Side-chain edits in a minibinder against a RelE/StbE family toxin

The target, an addiction module toxin of the RelE/StbE family from Thermodesulfobacteriota, poses a problem of mixed chemistry. Its strands present leucine and valine side chains among charged residues, and the adjoining loops carry many polar groups. A binder must cover the nonpolar surface while leaving those groups with partners or access to water.

Target sequence: MYALRFSTAALKALRKASPDVAGRIRTKLDELAQDPFAAPNVKKLTNHPGYRLRVGDWRVLYLIQQEEVVIQVVEIGQRKEVYR

Starting minibinder, 69 residues: SPAEKKFYEKIKSVLELFESGKLSEEELKKKADEIGKEAMKFKKENPNISRKTFFAMVRPLFRIILFLE

In silico complex, binder last:
């Protein structure tokens, strides 16, 4: 079971999110922490260190620090989208 | 270290291009892919880099990735 750590930017993003969205993100992160290599809705980033967890229109970008058994959450946010 | 500083300066230049708004999304994705690959190579070549230092170094790239994804 991995410990979750949040960057200052990630904490700011959670405070800006609605309570429902923040709760959903936290629930998915708790699930991720139980087994980060079997969790759904995750992808290893292509050509970049780290991983992406998708929660609706929100994305959580994180690093796995395997030796410390830590998931470092680096960024949380929505893609700013022109409708397509 | 000098290697860390040199690589950080490279990341900073890509971030400056991102912030300028002058790159198309295609050009930005190409730059982000290139610097992302270099970040992975840098970690492999510098196994003694602290996780705190590596995180601080690559954090600007995650801002770009968040925009592109």
């Amino acid at each position: 079971m991995y410990a979750l750590r949040f960057s200052t930017a990630a904490l700011k993003a959670l405070r800006k999110a609605s309570p429902d969205v923040a709760g959903r993100i936290r629930t998915k992160l708790d699930e991720l922490a139980q087994d980060p290599f079997a969790a759904p809705n995750v992808k290893k980033l292509t050509n970049h260190p780290g991983y992406r967890l998708r929660v609706g229109d929100w994305r959580v970008l994180y690093l796995i620090q395997q030796e410390e058994v830590v998931i470092q959450v680096v960024e949380i946010g929505q893609r700013k989208e022109v409708y397509r | 270290s000098p290697a860390e500083k040199k690589f950080y300066e490279k990341i900073k230049s890509v971030l400056e291009l991102f912030e300028s708004g002058k790159l198309s999304e295609e050009e930005l994705k190409k730059k982000a892919d290139e610097i992302g690959k270099e970040a992975m190579k840098f970690k492999k070549e510098n196994p003694n880099i602290s996780r705190k230092t590596f995180f601080a170094m690559v954090r600007p790239l995650f801002r770009i990735i968040l925009f592109l994804e």

All structures here are computed, and each effect on binding reflects how a structure prediction model judges the interface, with nothing measured. Each variant is made from the best design so far, called the incumbent, and every edit is to the binder.

1. I65L alters a helix 3 isoleucine that rests against target L45, H48 and L61. Predicted binding is stronger, and the variant becomes the incumbent. The leucine keeps only target H48, but binder D33 gains a hydrogen bond to that histidine, and binder R63 and L66 reach target E75. Moving the side-chain branch may let the helix settle differently, offsetting a lost salt bridge between binder E69 and target R52.

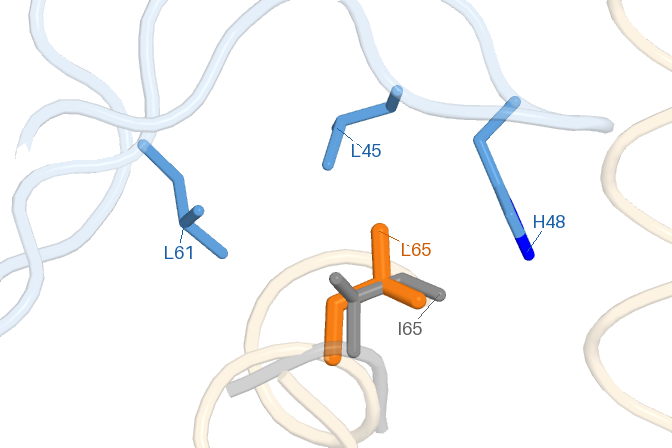
I65L is shown with the old side chain in gray, the new one in orange, and target L45, H48 and L61 in blue. Dashes in these pictures mark polar contacts in a single prediction; the text follows the consensus of the predictions, so the two can differ.

2. A32P and F67Y replace a helix 2 alanine that grazes target H48 and a helix 3 phenylalanine lying against target V82. The variant is predicted to bind far worse and is dropped. P32 makes a backbone hydrogen bond to target H48 and Y67 adds target K80, but binder D33 loses target N47 and H48. Proline may distort helix 2, although the edits are not separated.

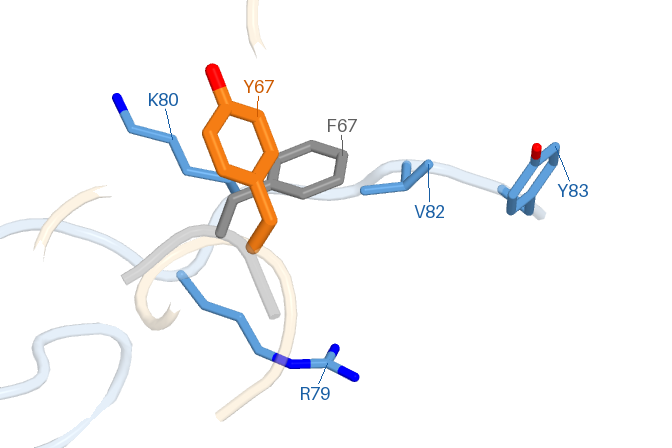
F67Y is shown with target R79, K80, V82 and Y83.

3. L68Y enlarges a helix 3 residue that has no consistent target contact. The edit is predicted to weaken binding, so leucine stays. The tyrosine only brushes target H48 and R79, which does not explain the decline.

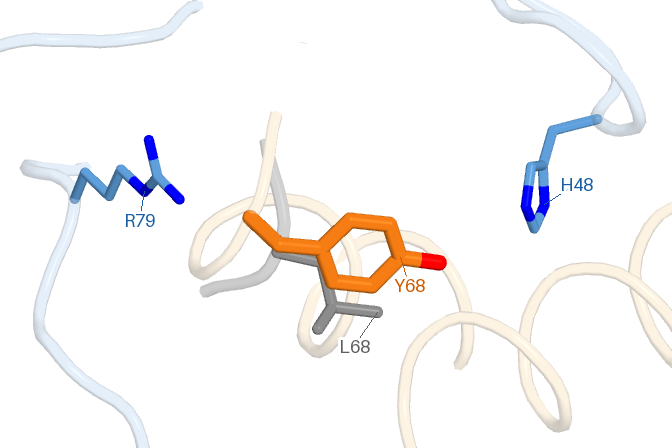
L68Y appears beside target H48 and R79.

4. A39M lengthens a helix 2 residue with no stable target contact in the incumbent. The edit is predicted to be beneficial and is carried forward. Methionine just reaches target P49, and binder F62 gains contact with target Y62. The flexible nonpolar chain may fill space at the edge of the interface.

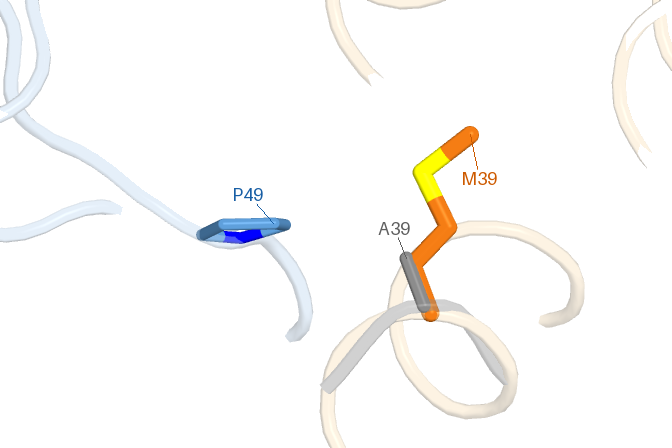
A39M is shown with target P49.

5. D33N and K37G alter helix 2 residues that both lie against target N47. D33 also hydrogen-bonds to target H48, and K37 shares a backbone-to-backbone hydrogen bond with target N47. Predicted binding is much weaker, and the incumbent stands. N33 preserves the aspartate's contacts, whereas G37 loses the backbone bond and scarcely meets the target. Glycine may loosen the helix, though the lost charge at position 33 could also matter.

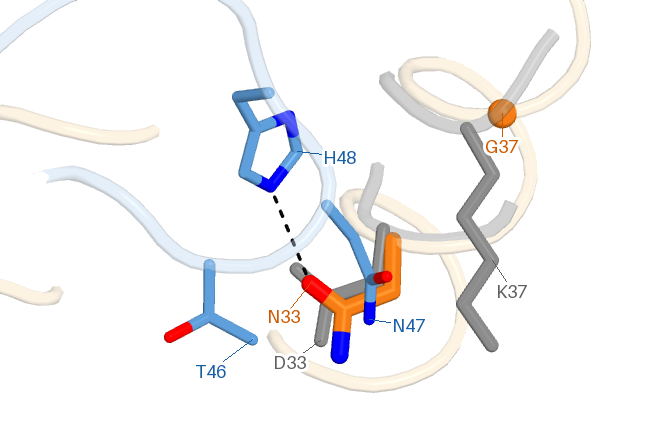
D33N and K37G appear with target T46, N47 and H48.

6. M40Y replaces the helix 2 methionine that covers target N47, H48 and P49. The variant is much less likely to bind, by the model, and is set aside. Tyrosine keeps those contacts and adds hydrogen bonds to target K44 and the H48 backbone. However, binder R63 and L66 lose target E75, and L66 also loses target I76, suggesting that the rigid ring fits at the expense of helix 3.

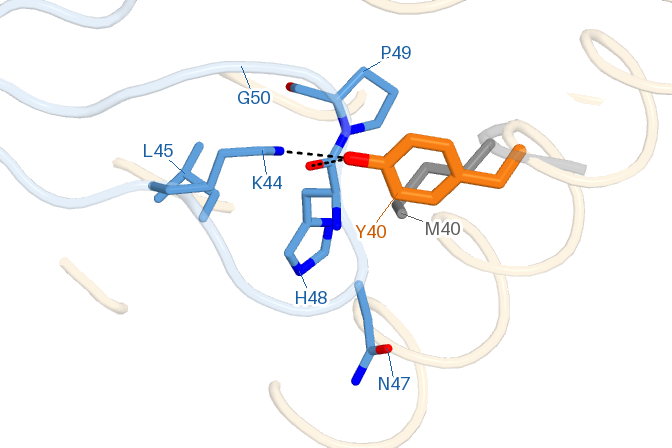
M40Y is shown among target K44, N47, H48 and P49.

7. L65Y puts an aromatic ring in place of the leucine touching target H48. The edit is predicted to be strongly deleterious and is not kept. The model cannot place the binder reliably, perhaps because the ring is too bulky for a space that accepts leucine or isoleucine.

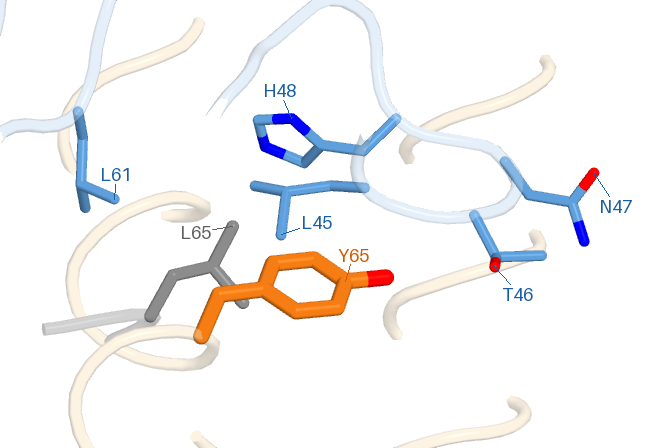
L65Y appears with target L45, T46, N47, H48 and L61.

8. L65K exchanges the same leucine, next to target H48, for a charged residue. Predicted binding is far weaker, and leucine remains. No dependable complex emerges. The cost of partly burying a charge is a plausible cause, and the variants at this position together suggest a need for a medium-sized aliphatic chain.

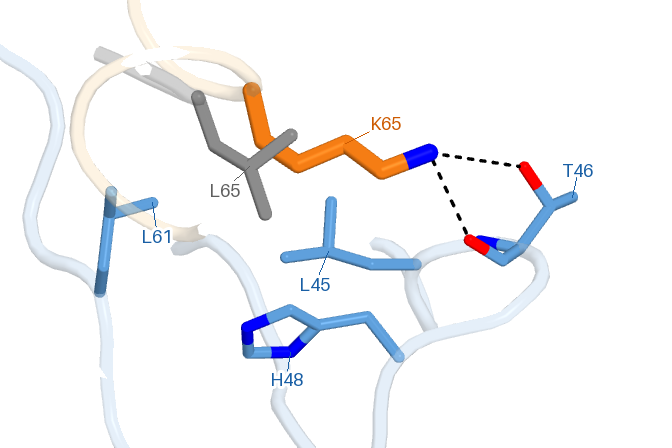
L65K is shown with target L45, T46, H48 and L61.

9. M39N, F55I and L66E come together. M39 grazes target P49, F55 lies on target S7, Q72 and V74, and L66 meets target L61, E75, I76 and G77. The variant is predicted to bind much worse and is discarded. Its placement is too uncertain to assign contacts. A carboxylate near target L61 and E75 could be unfavorable, but no single edit can be blamed.

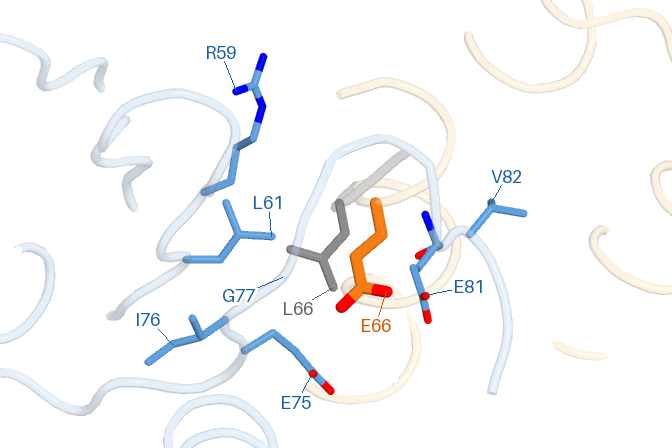
L66E is shown with the variant laid onto the earlier design's pose, near target R59, L61, E75, I76 and G77.

10. L61Y changes a helix 3 leucine that leans on target H48. The edit is predicted to weaken binding greatly, leaving the incumbent in place. Tyrosine still meets the histidine, but binder D33 loses target N47, and binder F55 shifts from target S7 and V74 to L63. The extra bulk probably disturbs the seating of both helices.

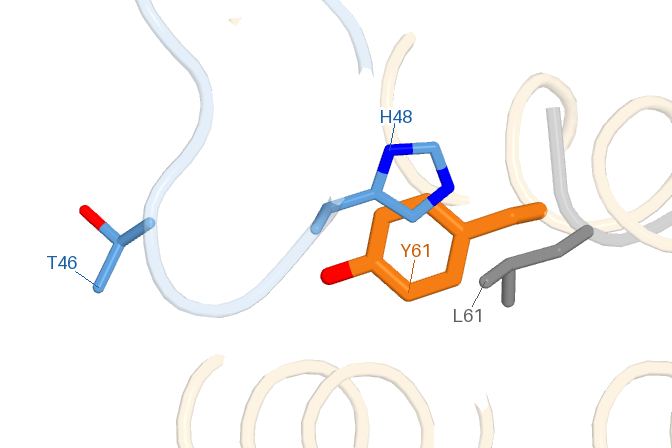
L61Y appears beside target T46 and H48.

11. K37N replaces the lysine that touches target N47 and bonds to its backbone. The edit is predicted to be neutral and is not adopted. Asparagine preserves both interactions and adds a hydrogen bond to the same residue, which may merely replace a bond to water.

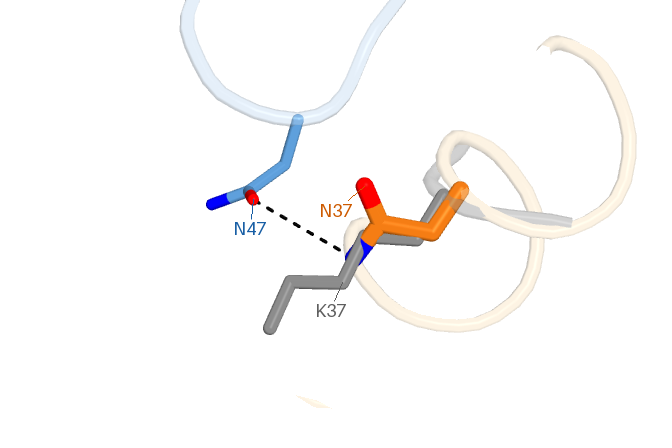
K37N is shown with target N47.

12. F62Y and L66A alter central residues of the interface. F62 contacts target L45, P49, L61, Y62, L63, V74 and E75, while L66 contacts target L61, E75, I76 and G77. By the model, the variant is far less likely to bind, and it is dropped. Its binding geometry is unresolved. Burying a hydroxyl, opening a cavity, or both could spoil this largely nonpolar patch.

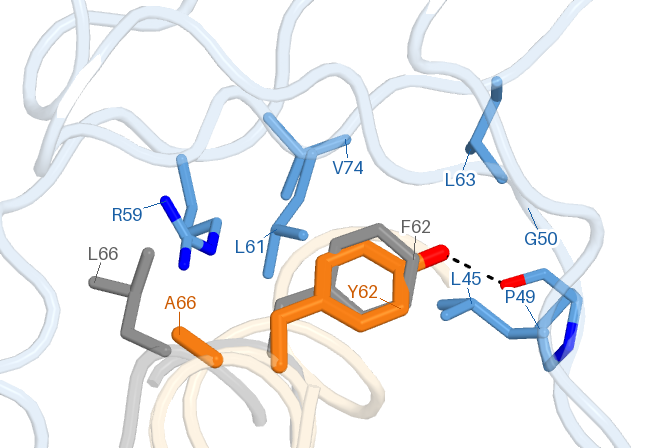
F62Y and L66A appear with target L45, P49, R59, L61, L63 and V74.

13. E19K and G36S change a helix 1 glutamate that skims target Y83 and a helix 2 glycine lightly touching target N47, H48 and P49. Predicted binding is much weaker, and neither edit is kept. K19 grazes target V82, while S36 presses on target H48 and hydrogen-bonds to the N47 backbone. Binder K37 and M40 both lose target N47, so serine may crowd this loop, though the charge reversal could contribute.

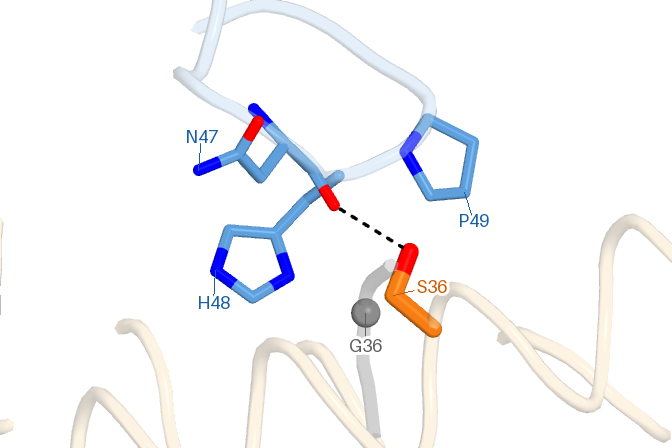
G36S is shown with target N47, H48 and P49.

14. F18D, G36A and L61I affect a helix 1 phenylalanine on target V82, the glycine beside target N47, H48 and P49, and the leucine on target H48. The combination is predicted to be highly deleterious, and the incumbent stays. The model finds no trustworthy arrangement. Lost aromatic packing, crowding at position 36 and altered branching at position 61 are all possible causes.

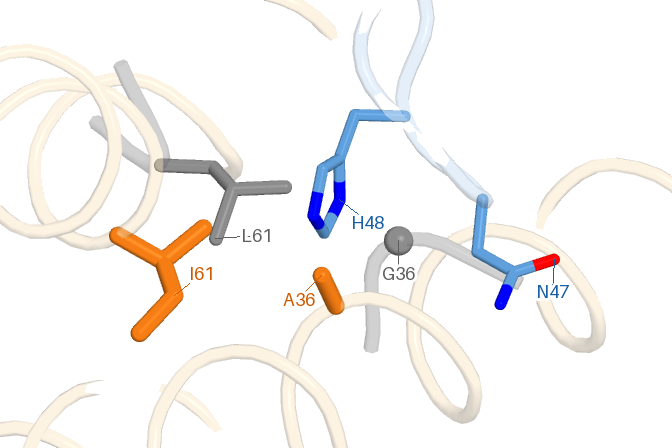
G36A and L61I appear with target N47 and H48.

15. F55G and F67Y alter phenylalanines of helix 3. F55 covers target S7, Q72 and V74, while F67 touches target V82 and makes a backbone hydrogen bond to target R79. The variant is predicted to bind better and becomes the incumbent. G55 only skims target L63, Q72 and V74, and Y67 keeps its predecessor's contacts. Binder R51 gains a backbone hydrogen bond to target Q72, binder R59 reaches target A9, and binder D33 hydrogen-bonds to target N47. Removing the ring may allow a closer approach, but neither edit is isolated. The tolerance of Y67 here suggests that proline is the liability in variant 2.

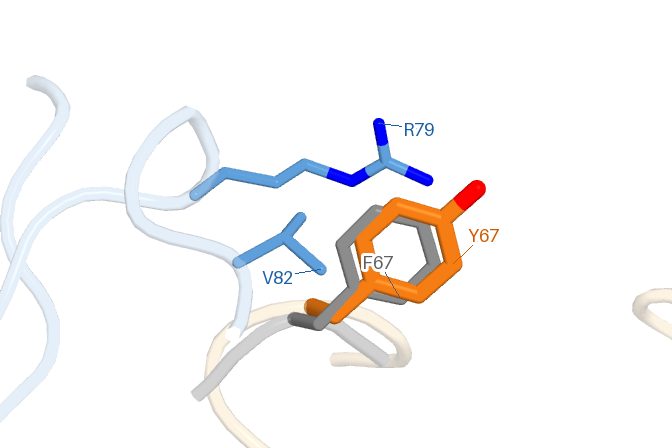
F67Y is shown beside target R79 and V82.

16. E9N, R51V and K52E each change a charge. E9, in helix 1, has no regular target contact. In helix 3, K52 grazes target Q72, while R51 touches target Q65 and Q72, makes a backbone hydrogen bond to the latter, pairs with target E68 and sits near the like-charged target R5. Predicted binding is stronger, and all three edits are carried forward. N9 remains without a regular partner, V51 lies against target L63, Q65 and Q72, and E52 forms a salt bridge with target R5. Binder L66 also gains a backbone bond to target K80. Turning repulsion into attraction near target R5 is a plausible reason, although the contributions cannot be separated.

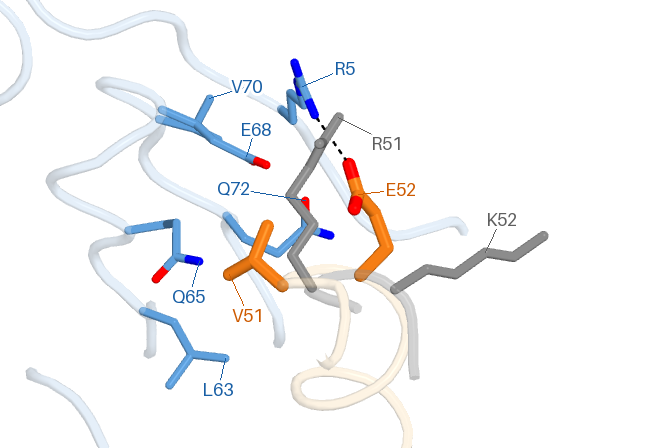
R51V and K52E appear with target R5, L63, Q65, E68 and Q72.

17. E4Q, R59Q and E69Q replace charged residues with glutamine. Binder E4, in helix 1, makes no lasting target contact. Binder R59 touches target A9 and V74 and forms a salt bridge with target E75, and the terminal E69 makes a backbone hydrogen bond to target R79. Predicted binding is about the same, so the incumbent is retained. Q4 gains no contact, Q59 keeps the packing, and Q69 brushes target R59, R79 and K80. Binder R63 takes over the salt bridge to target E75, which may compensate.

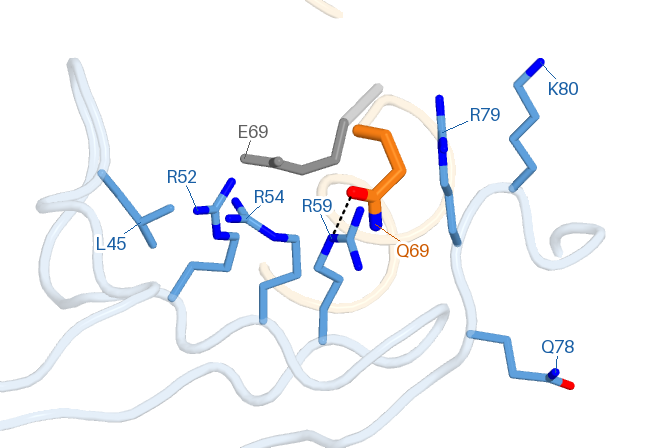
E69Q is shown with target R52, R54, R59, R79 and K80.

18. E69Q alone changes the terminal residue with its backbone bond to target R79. The edit is predicted to be neutral and is not carried forward. Glutamine touches target R59 and R79 and hydrogen-bonds to the former, while binder L66 loses its backbone bond to target K80. These changes may cancel.

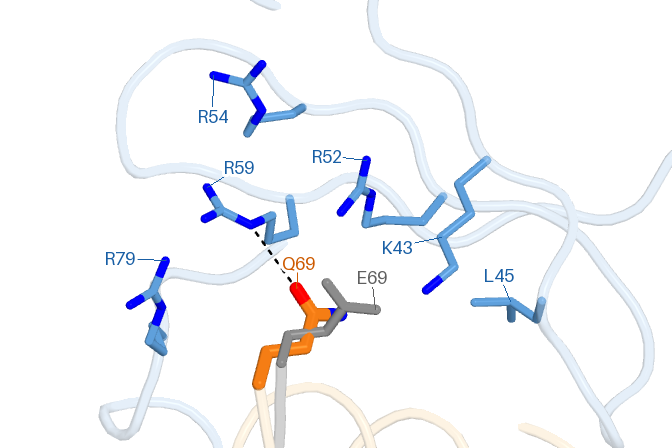
E69Q appears with target K43, L45, R52, R54, R59 and R79.

19. K37L substitutes a nonpolar chain for the lysine against target N47. Predicted binding is essentially unchanged, and lysine stays. Leucine preserves both the packing and the backbone hydrogen bond. Since lysine, asparagine and leucine all keep that bond and the glycine variant loses it, backbone placement appears to matter more here than charge.

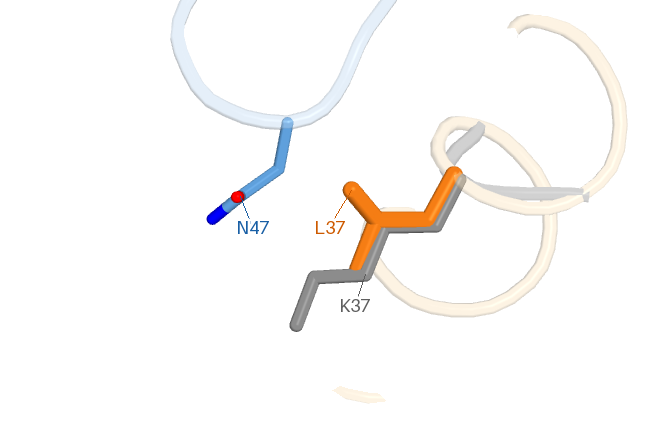
K37L is shown with target N47.

The best design overall is variant 16, which carries E9N, A39M, R51V, K52E, F55G, I65L and F67Y. It is predicted to bind far better than the starting design, and its interface is modelled with confidence.

Final sequence: SPAEKKFYNKIKSVLELFESGKLSEEELKKKADEIGKEMMKFKKENPNISVETFGAMVRPLFRILLYLE

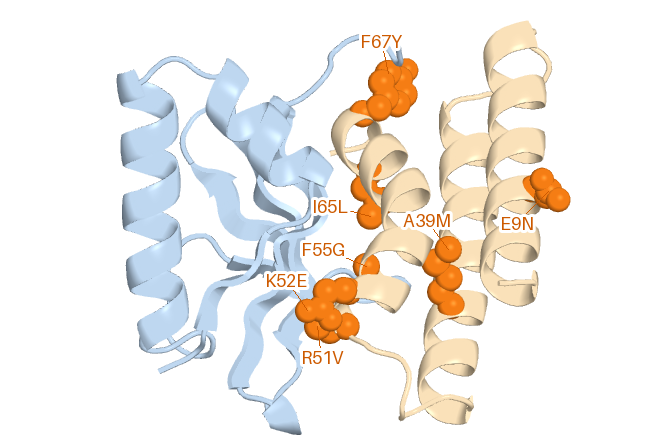
The whole final complex is shown with the target in pale blue, the binder in pale orange, and side chains that differ from the start as orange spheres.

The predictions favor a nonpolar center on helix 3. Binder F62 covers target L45, P49, L61 and V74, binder F54 meets target P49 and L63, and binder L66 lies against target R59, L61, E75 and G77. Leucine is the preferred residue among those tried at binder positions 61 and 65, both against target H48. Along the target loop from N47 to P49, the favored design has hydrogen bonds from D33 and the backbone of position 37, glycine at 36, and flexible methionines at 39 and 40.

At the margins, the predictions favor binder G55 with Y67, which ends up against target K80 through Y83. They also favor V51 with an acidic residue at 52 facing target R5, though both pairings are supported only by combined edits. Binder positions 37 and 69 tolerate loss of charge. The model argues against tyrosine at binder positions 40, 61, 65 and 68, and against lysine at 65. Less directly, it disfavors proline at 32, glycine at 37, any enlargement at 36, and a shortened or charged side chain at 66. Overall, the predictions favor side chains that keep helices 2 and 3 seated together over those that add a local hydrogen bond at the cost of contacts elsewhere.